Antibody substitutions at the KAT2B bromodomain

The site on the bromodomain of human histone acetyltransferase KAT2B mixes aromatic rings and prolines with charged side chains and exposed loop backbone. An antibody Fv has to cover the greasy parts while finding partners for the polar groups it takes out of water. Every structure and outcome here comes from computation, and none has been measured at the bench.

Target sequence: RDPDQLYSTLKSILQQVKSHQSAWPFMEPVKRTEAPGYYEVIRFPMDLKTMSERLKNRYYVSKKLFMADLQRVFTNCKEYNPPESEYYKCANILEKFFFSKIKEA

Starting Fv: VH: EVQLVQSGAEVKKPGASVKVSCKASGYTFTRHRMHWVRQAPGQGLEWIGGINPYLGFTYYRRKFQGRVTMTADTSTSTVYMELSSLRSEDTAVYYCARDRDARRGASNAMAYWGQGTLVTVSS VL: DVQVTQSPSSLSASVGDRVTITCRSSQSISYYRYGNSLSWYLHKPGKAPQLLIYDASKRASGVPDRFSGSGSGTDFTLTISSLQPEDFATYYCLQTSWSTSTFGQGTKVEIK

Modelled complex:
Amino acid sequence: RDPDQLYSTLKSILQQVKSHQSAWPFMEPVKRTEAPGYYEVIRFPMDLKTMSERLKNRYYVSKKLFMADLQRVFTNCKEYNPPESEYYKCANILEKFFFSKIKEA
Amino acid sequence: EVQLVQSGAEVKKPGASVKVSCKASGYTFTRHRMHWVRQAPGQGLEWIGGINPYLGFTYYRRKFQGRVTMTADTSTSTVYMELSSLRSEDTAVYYCARDRDARRGASNAMAYWGQGTLVTVSS
Amino acid sequence: DVQVTQSPSSLSASVGDRVTITCRSSQSISYYRYGNSLSWYLHKPGKAPQLLIYDASKRASGVPDRFSGSGSGTDFTLTISSLQPEDFATYYCLQTSWSTSTFGQGTKVEIK
């Protein structure tokens, strides 16, 4: 309801997510040279840098939009990578951390 | 200028353990997986396992599961491989090797190799 | 577990010969999936292995043009177009998956 309070809350949550050890795979858009065929499989890419830019531009007018983008980061990872990969493991760890932080807010 | 410098040769008795170190320089230590590979006399190359030094995820060939432990010390940029319950067939040259590209899971060739460490297991 | 089979296990050749070594993996490596790859290595006694080919067909830095790799799926080939004296060595393919890697048995290339 208060746009500035929502912004500050989401900024705090996103900063904590980005600072987590398991965030490293998701910090920037996936590079084609590092993930062959990624953009043929993943139709709606998302990453933490893009989310930071959207936050700065006031795109997140609700918590729901923010959660949808962050959930997209995790679901894309689990779609492209098998469960035994380090990326999938990082997605699970970071998702659990995120849910703990969104509850506190 | 990537360099992998391994600890010196070891002589061990059967049943003992050995810990080989691999000190890395010339790159961001936590961005690349490190592997351990050995070659026994008259044998081919054998992959032992690998470690992601950032979060400590380890991956071992099933044959070595339970006898091998890989660790990383990010403050010294050093990876260790410890092999326990040594047998004579563990006599080999042990190599550390770094993935070619920055971390993308396990899918990488081994472009940079240490000089090798001879481990001899004899009575 | 992934099985990796090289053939032949050894061969004799002369300088200038064309040499072909094959590698078969029990797990498919082709298509746009991150996490599976095949690479080729040269190994001489007393020296660390040397990466020749990565991603099935890409030549590593400093590797001469006479070395080439090809193949997809489960079948892969290393070709040395004109064997040189320094090429007498043992050659290995490596299949790398998400969690583990498997070397082929090796192919010893000897002077005839």
């Amino acid at each position: 309801r208060d746009p500035d309070q929502l912004y500050s809350t989401l900024k705090s949550i996103l900063q904590q997510v980005k600072s987590h050890q398991s965030a490293w795979p998701f910090m920037e858009p996936v590079k084609r040279t590092e993930a062959p065929g990624y953009y043929e499989v993943i139709r709606f890419p998302m990453d933490l840098k893009t989310m930071s830019e959207r936050l700065k531009n006031r795109y997140y007018v609700s918590k729901k939009l923010f959660m949808a983008d962050l959930q997209r980061v995790f679901t894309n990872c689990k779609e492209y990578n098998p469960p035994e990969s380090e990326y999938y493991k990082c997605a699970n760890i970071l998702e659990k951390f995120f849910f703990s932080k969104i509850k506190e807010a | 200028e990537v360099q992998l410098v391994q600890s010196g040769a070891e002589v061990k008795k059967p049943g003992a353990s050995v810990k080989v170190s691999c000190k890395a320089s010339g790159y961001t230590f936590t961005r690349h997986r490190m592997h351990w590979v050995r070659q026994a006399p008259g044998q081919g190359l054998e992959w032992i396992g690998g470690i992601n030094p950032y979060l400590g995820f380890t991956y071992y060939r099933r044959k070595f599961q339970g006898r091998v432990t890989m660790t990383a010390d990010t403050s010294t940029s050093t990876v260790y491989m410890e092999l326990s319950s040594l047998r004579s067939e563990d006599t080999a040259v042990y190599y550390c090797a770094r993935d070619r590209d920055a971390r993308r899971g396990a899918s990488n060739a081994m472009a940079y190799w240490g000089q090798g460490t001879l481990v001899t297991v004899s009575s | 577990d992934v099985q990796v089979t090289q053939s032949p296990s050894s061969l004799s050749a002369s300088v200038g010969d064309r040499v072909t070594i094959t590698c078969r993996s029990s797990q498919s490596i082709s298509y746009y999936r991150y996490g599976n790859s095949l690479s080729w290595y040269l190994h001489k006694p007393g020296k660390a292995p040397q990466l020749l080919i990565y991603d099935a067909s890409k030549r590593a830095s400093g590797v001469p043009d006479r070395f080439s790799g090809s193949g997809s799926g489960t079948d892969f080939t290393l070709t040395i177009s004109s064997l040189q004296p320094e090429d007498f060595a043992t050659y290995y393919c490596l299949q790398t998956s998400w969690s583990t890697s498997t070397f082929g048995q090796g192919t010893k290339v000897e002077i005839k």

Numbering is sequential along each chain and follows no antibody scheme. Antibody residues are marked HC (heavy chain) or LC (light chain), and unmarked residues belong to the target. Each variant is compared with the parent sequence, the best design so far. The first parent is the starting Fv, which cannot be placed reliably on the target.

1. HC N to F at position 52, with LC Y to R at position 32, is predicted to leave binding about the same. One substitution adds a ring to CDR-H2 and the other a charge to CDR-L1, but the antibody still has no settled orientation, so there are no contacts to interpret. Neither is kept.

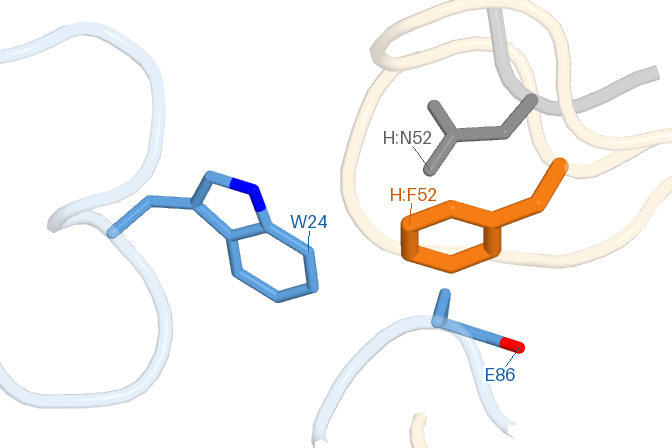
HC N to F at position 52 near W24 and E86, with the old side chain gray, the new one orange and target residues blue. Throughout, dashed lines are the polar contacts of just the one model drawn; only those that persist from model to model count as bonds in the text.

2. HC Y to L at position 54, LC Y to R at position 32 and LC G to I at position 35 are together expected to make little difference. Contacts do emerge: HC L54 rests on W24 and LC R32 hydrogen-bonds to the E79 backbone, while LC I35 finds no lasting partner. These bring no overall advantage, and the starting Fv remains the parent.

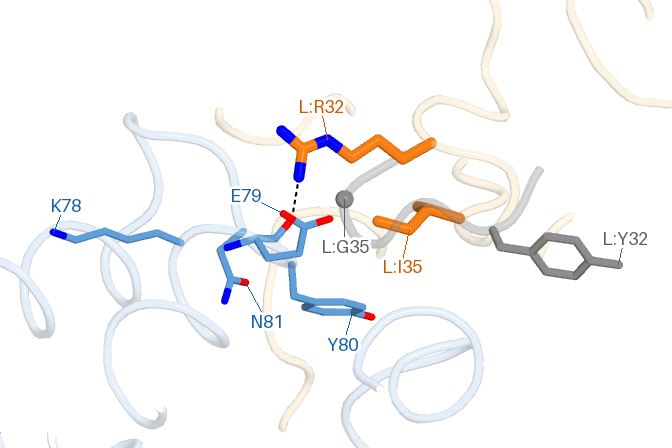
LC Y to R at position 32 and G to I at position 35 near K78, E79, Y80 and N81, with the old binder overlaid on the new pose.

3. Changing HC F to D at position 57 and LC W to N at position 98 is expected to hurt. Two large aromatics become small polar residues, which may remove useful packing surface. Without a reliable pose before or after, neither can be singled out.

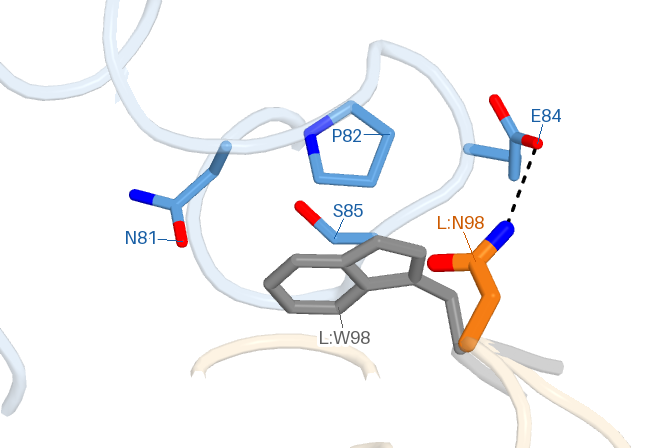
LC W to N at position 98, with N81, P82, E84 and S85.

4. The variant with HC N to L at position 52, Y to K at position 54 and R to K at position 104 is expected to be a weaker binder. Its placement is as uncertain as the parent's, so contacts cannot explain the decline.

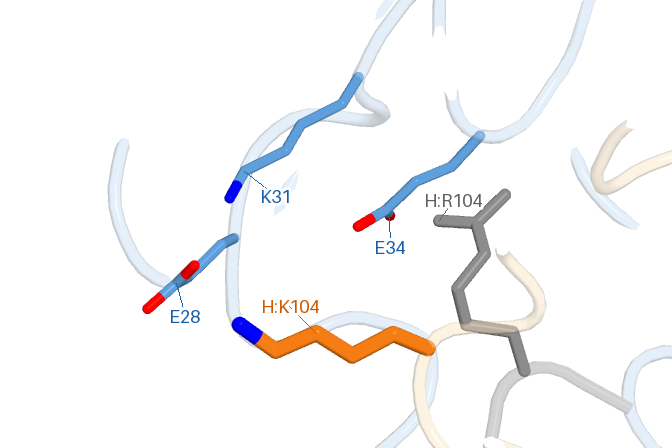
HC R to K at position 104 near E28, K31 and E34, with the old binder overlaid on the new pose.

5. HC Y to R at position 59, with HC R to V at position 104, is predicted to impair binding. In effect a positive charge moves from CDR-H3 to CDR-H2. Again no trustworthy complex forms, and the parent stands.

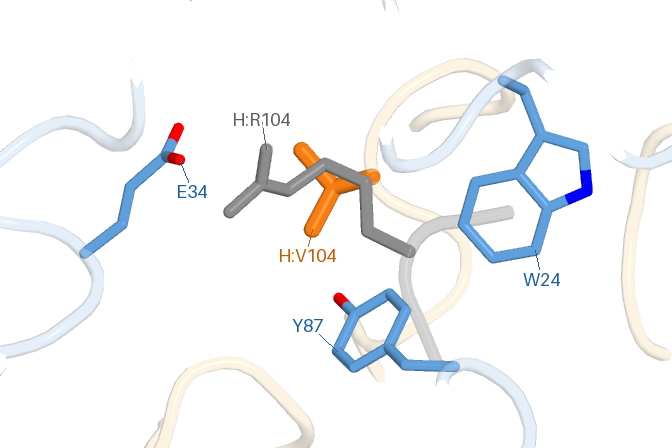
HC R to V at position 104 near W24, E34 and Y87, with the binders superimposed.

6. Combining HC N to F at position 52, HC Y to L at position 54 and LC Y to R at position 32 is predicted to improve binding. The pose is now defined. HC F52 lies against W24 and E86, HC L54 contacts Q21 and W24 and hydrogen-bonds to Q21 through its backbone, and LC R32 grazes V41. Only the leucine separates this from variant 1, so it earns credit in this background, perhaps because it fits beside the W24 indole more easily than tyrosine does. This becomes the parent sequence.

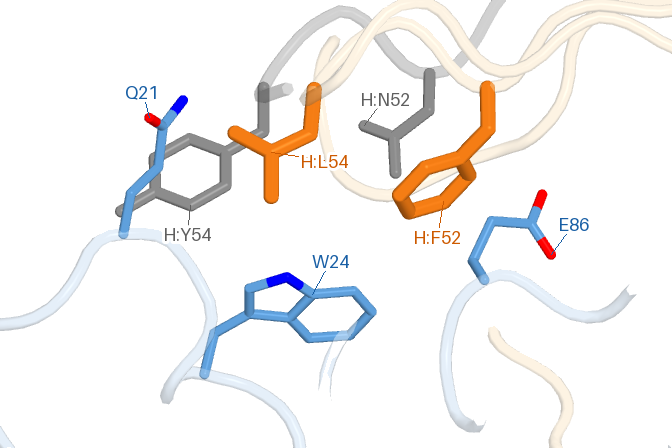
HC Y to L at position 54 and N to F at position 52, with Q21, W24 and E86.

7. HC L to F at position 54, HC A to G at position 109 and LC R to N at position 33 are expected to hurt. HC F54 still meets Q21 and W24 but loses the backbone hydrogen bond, while the other two positions make little or no contact. The bond from HC G105 to N81 and the packing of HC R104 against Y80 also go, suggesting that CDR-H3 sits less well.

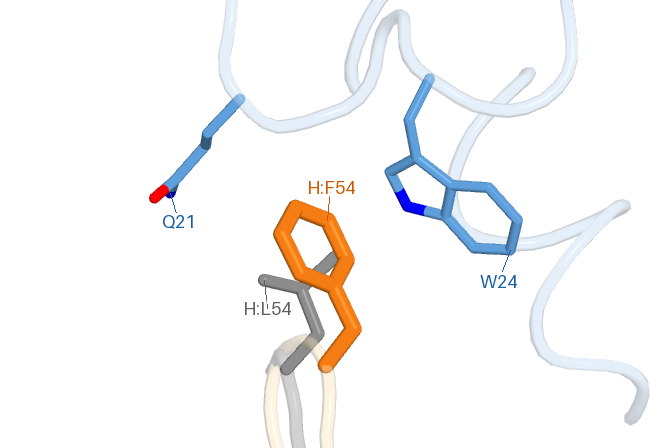
HC L to F at position 54, beside Q21 and W24.

8. With HC F to N at position 52, LC S to Y at position 30 and LC R to N at position 33, predicted binding is about unchanged. HC N52 gives up W24 but hydrogen-bonds to E86, LC N33 bonds with Y80, and LC Y30 has no steady partner. New polar contacts plausibly offset lost packing around W24 and Q21. The parent is retained.

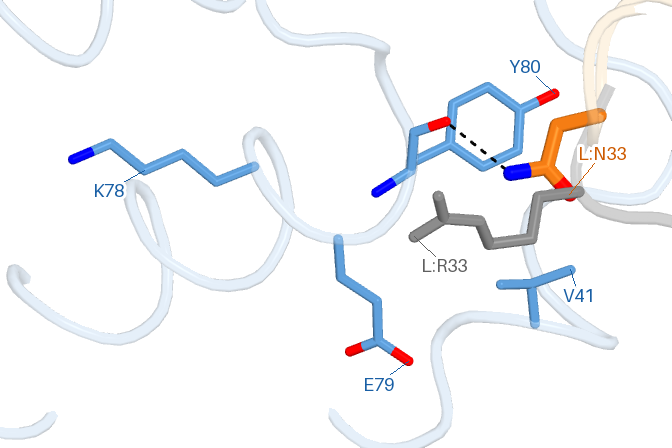
LC R to N at position 33, with V41, K78, E79 and Y80.

9. HC S to P at position 107, with LC R to G at position 33, is expected to help. HC position 107 has no steady target contact either way, and LC position 33 trades glancing contacts with V41 and Y80 for one with P36. Elsewhere, LC Y34 settles onto P36 and HC Y59 switches its hydrogen bond from the E84 backbone to E86. The benefit may lie in loop shape, since proline restricts a backbone and glycine frees it. Both substitutions are carried forward.

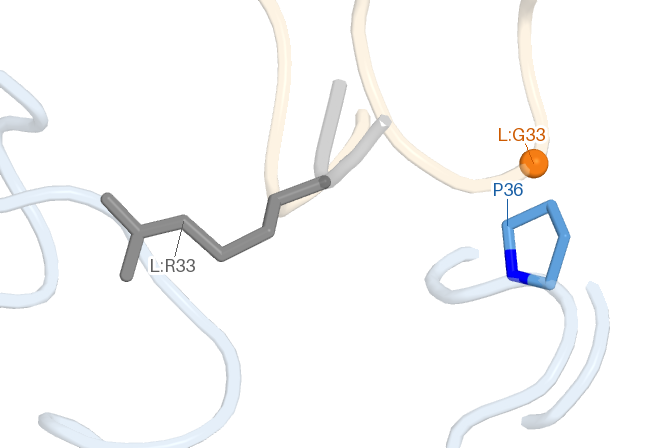
LC R to G at position 33 near P36, with the binders superimposed.

10. HC F to H at position 52, with HC R to W at position 104, is predicted to impair binding severely. The histidine keeps the contacts with W24 and E86, so suspicion falls on the tryptophan. HC R104 threads among V30, A35, Y80 and Y87, hydrogen-bonds to the P25 backbone and forms a salt bridge with E34. Tryptophan fills the same pocket and also reaches F26 and C77, but loses both of those polar interactions, and HC G105 lets go of N81. Extra hydrophobic contact apparently cannot compensate.

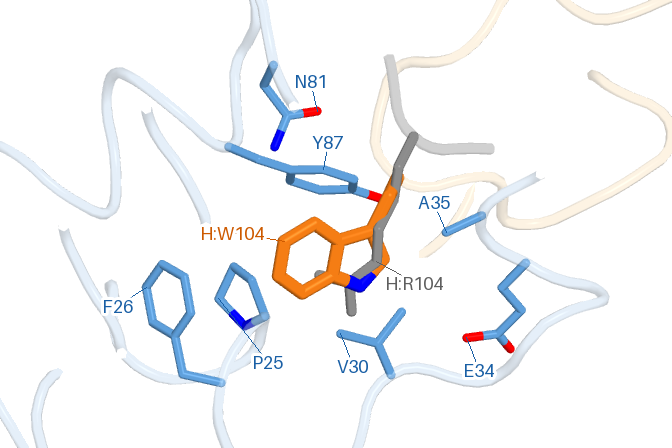
HC R to W at position 104, among P25, F26, V30, E34, A35, N81 and Y87.

11. The variant carrying HC F to K at position 52 and LC W to R at position 98 is expected to be a weaker binder. HC K52 gains a salt bridge with E86 but leaves W24. LC W98 spreads across P82, E84, S85 and E86, whereas arginine only brushes E84. Although this stretch is acidic, broad aromatic cover seems to be worth more than added positive charge.

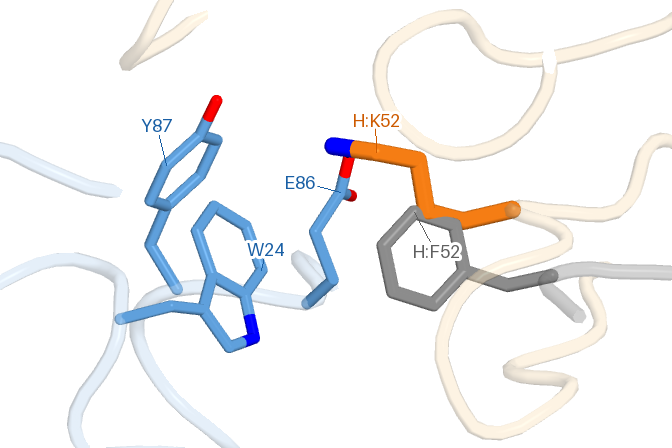
HC F to K at position 52, with W24, E86 and Y87.

12. LC G to N at position 33, with LC Y to N at position 34, is expected neither to help nor to hurt. Both positions lose touch with P36, but HC R103 moves against that proline and LC R32 bonds to its backbone, which may make up the difference. The parent stays.

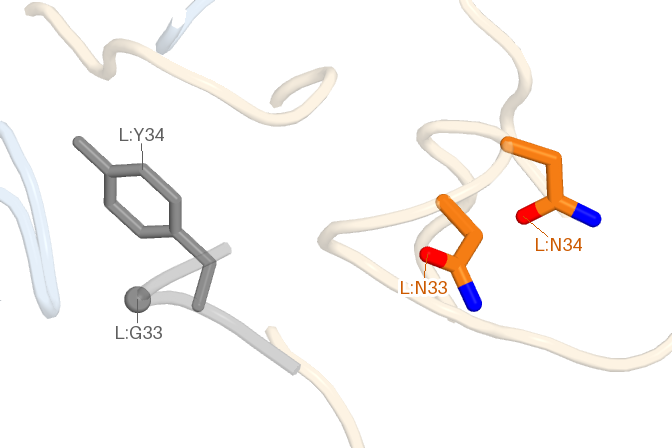
LC G to N at position 33 and Y to N at position 34, superimposed, with no target residue close enough to draw.

13. HC R to H at position 33, with HC R to K at position 104, is expected to hurt badly. In the parent, HC R33 pairs with E86 and HC R104 occupies the pocket, but the variant has no dependable pose at all. Histidine is shorter and mostly neutral, and lysine lacks arginine's flat array of hydrogen-bond donors, so either could be responsible.

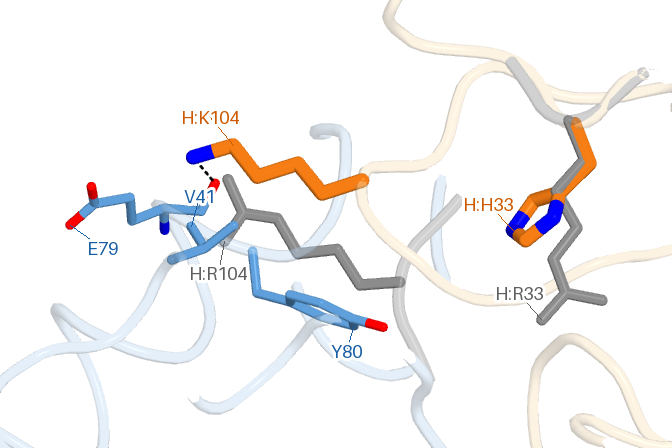
HC R to K at position 104 and R to H at position 33, superimposed, with V41, E79 and Y80.

14. HC F to D at position 57, with LC T to S at position 100, is predicted to improve binding greatly. Where phenylalanine only leans on K89, aspartate keeps that contact and adds a salt bridge. HC L55 also reaches K89, although HC F52 slips off W24. LC position 100 has no steady contact before or after, so the charge pair is the likelier cause. The same aspartate appears in the unfavorable variant 3, but on an unsettled parent and without LC W98. Both substitutions enter the parent sequence.

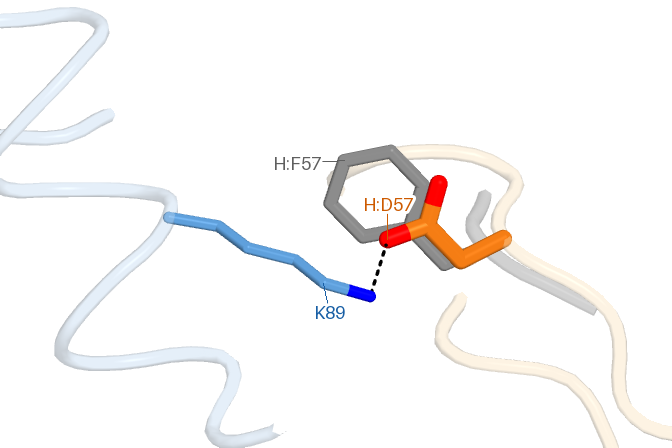
HC F to D at position 57, beside K89.

15. With HC D to I at position 99 and LC Y to G at position 34, the antibody is expected to be a much weaker binder. Glycine gives up the tyrosine's packing against P36 and its hydrogen bond to the E34 backbone. HC position 99 holds no target contact in either form, yet HC Y59 loses E86, HC L54 loses W24, and HC R33 approaches the like-charged K89. The aspartate may support the HC loops from within.

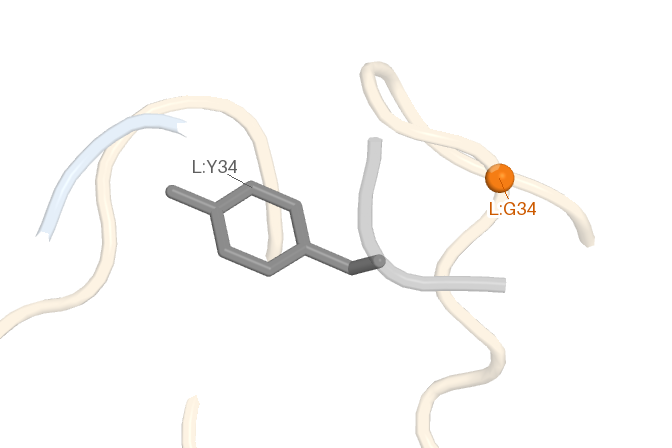
LC Y to G at position 34, superimposed, with no target residue close enough to draw.

16. LC Y to G at position 34, now with LC G to I at position 35, is predicted to leave binding much as it is. The tyrosine's contacts disappear again, but LC I35 takes over against P36. This points toward HC D99 as the costly loss in variant 15, though compensation by the isoleucine prevents a clean comparison. Neither substitution is kept.

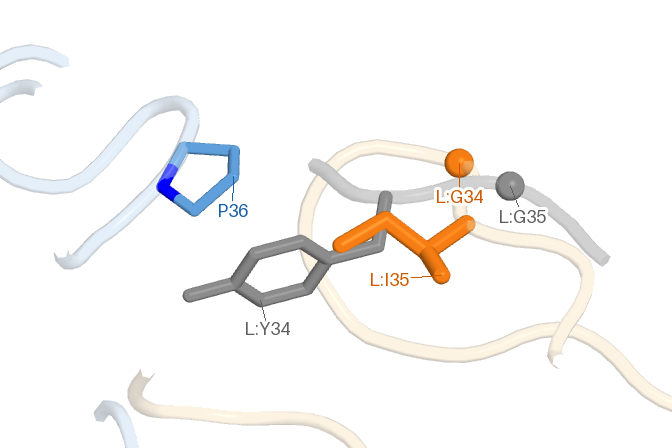
LC Y to G at position 34 and G to I at position 35, superimposed near P36.

17. LC R to Y at position 32, with LC G to A at position 33, is expected to hurt. Tyrosine does not maintain the arginine's contact with V41, and alanine skims Y80 where glycine skims P36. Neighboring LC Y34 loses its bond to the E34 backbone, so CDR-L1 may be lying less favorably as a whole.

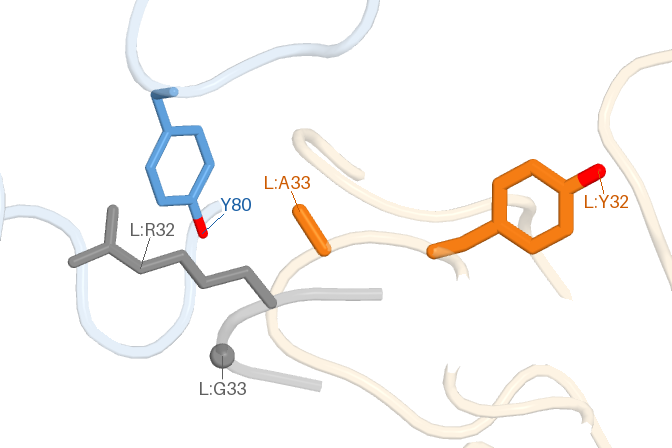
LC R to Y at position 32 and G to A at position 33, superimposed near Y80.

18. HC D to F at position 57, HC M to F at position 110 and LC R to G at position 32 are predicted to impair binding sharply. The restored HC F57 touches E86, K89 and I93 but cannot form the salt bridge. LC G32 loses V41, and HC position 110 has no steady target contact either way. This fits an important role for HC D57, although three simultaneous substitutions cannot prove it.

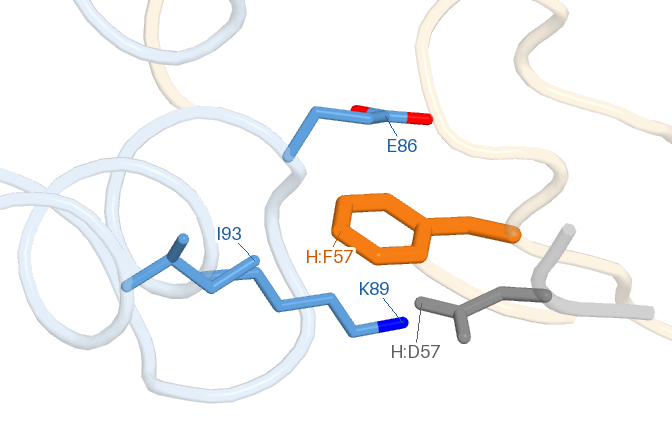
HC D to F at position 57, with E86, K89 and I93.

19. The variant with HC R to P at position 104 and LC S to T at position 99 is expected to be a far weaker binder. All of the arginine's pocket contacts give way to a backbone hydrogen bond to Y87, while LC T99 just reaches E84. The pose shifts, HC G105 loses N81, and HC D57 ends up near the like-charged E86. Proline, with neither a long side chain nor a backbone NH, is the probable cause.

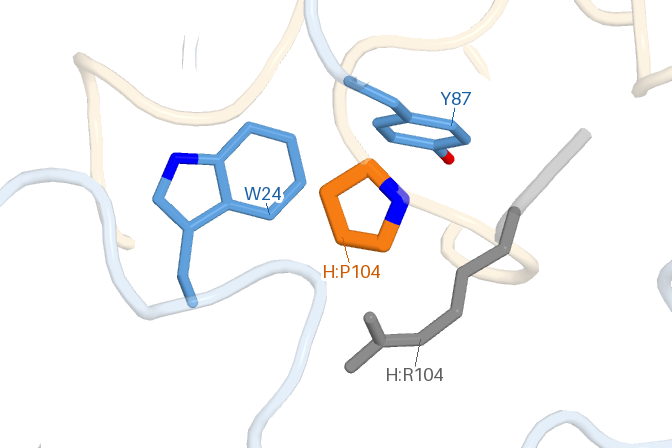
HC R to P at position 104, superimposed near W24 and Y87.

The best design is variant 14, which has a confidently modelled interface and is expected to be a far stronger binder than the starting Fv. It carries HC F52, L54, D57 and P107, together with LC R32, G33 and S100.

Final sequence: VH: EVQLVQSGAEVKKPGASVKVSCKASGYTFTRHRMHWVRQAPGQGLEWIGGIFPLLGDTYYRRKFQGRVTMTADTSTSTVYMELSSLRSEDTAVYYCARDRDARRGAPNAMAYWGQGTLVTVSS VL: DVQVTQSPSSLSASVGDRVTITCRSSQSISYRGYGNSLSWYLHKPGKAPQLLIYDASKRASGVPDRFSGSGSGTDFTLTISSLQPEDFATYYCLQTSWSSSTFGQGTKVEIK

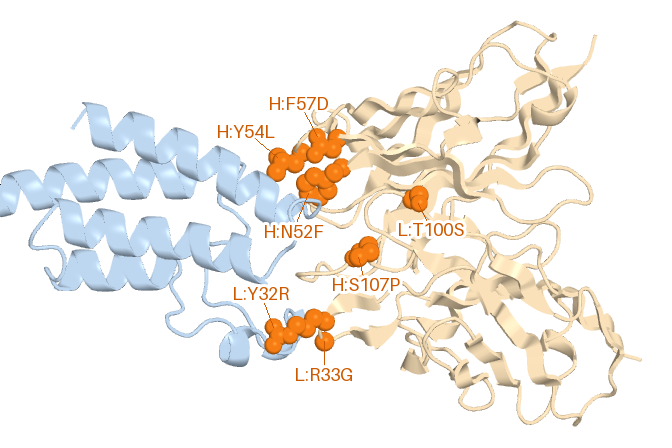
The whole final complex, with the target pale blue, the binder pale orange and side chains that differ from the start as orange spheres.

The predictions favor arginine at HC position 104, lying among V30, A35, Y80 and Y87 and hydrogen-bonding to the P25 backbone, while the loop's own backbone bonds to E34 and N81. Every variant that replaces it fares worse, though always alongside other substitutions. Beside the pocket, they favor charges matched residue by residue, with HC D57 against K89 and HC R33 against E86, which also takes a hydrogen bond from HC Y59.

Around these polar contacts, the preferred packing comes from leucine at HC position 54 against Q21 and W24, and from tryptophan at LC position 98 across P82, E84 and S85. LC R32 against V41 also appears worth keeping. There is more latitude at HC position 52 and LC positions 33 and 34, where some replacements are tolerated when other contacts fill in.

The predictions argue against trading the pocket arginine or the K89 salt bridge for aromatic bulk, and against swapping aromatics for positive charges merely because the target is acidic nearby. They also suggest care with loop residues such as HC D99 and HC P107, which may shape the interface without touching the target.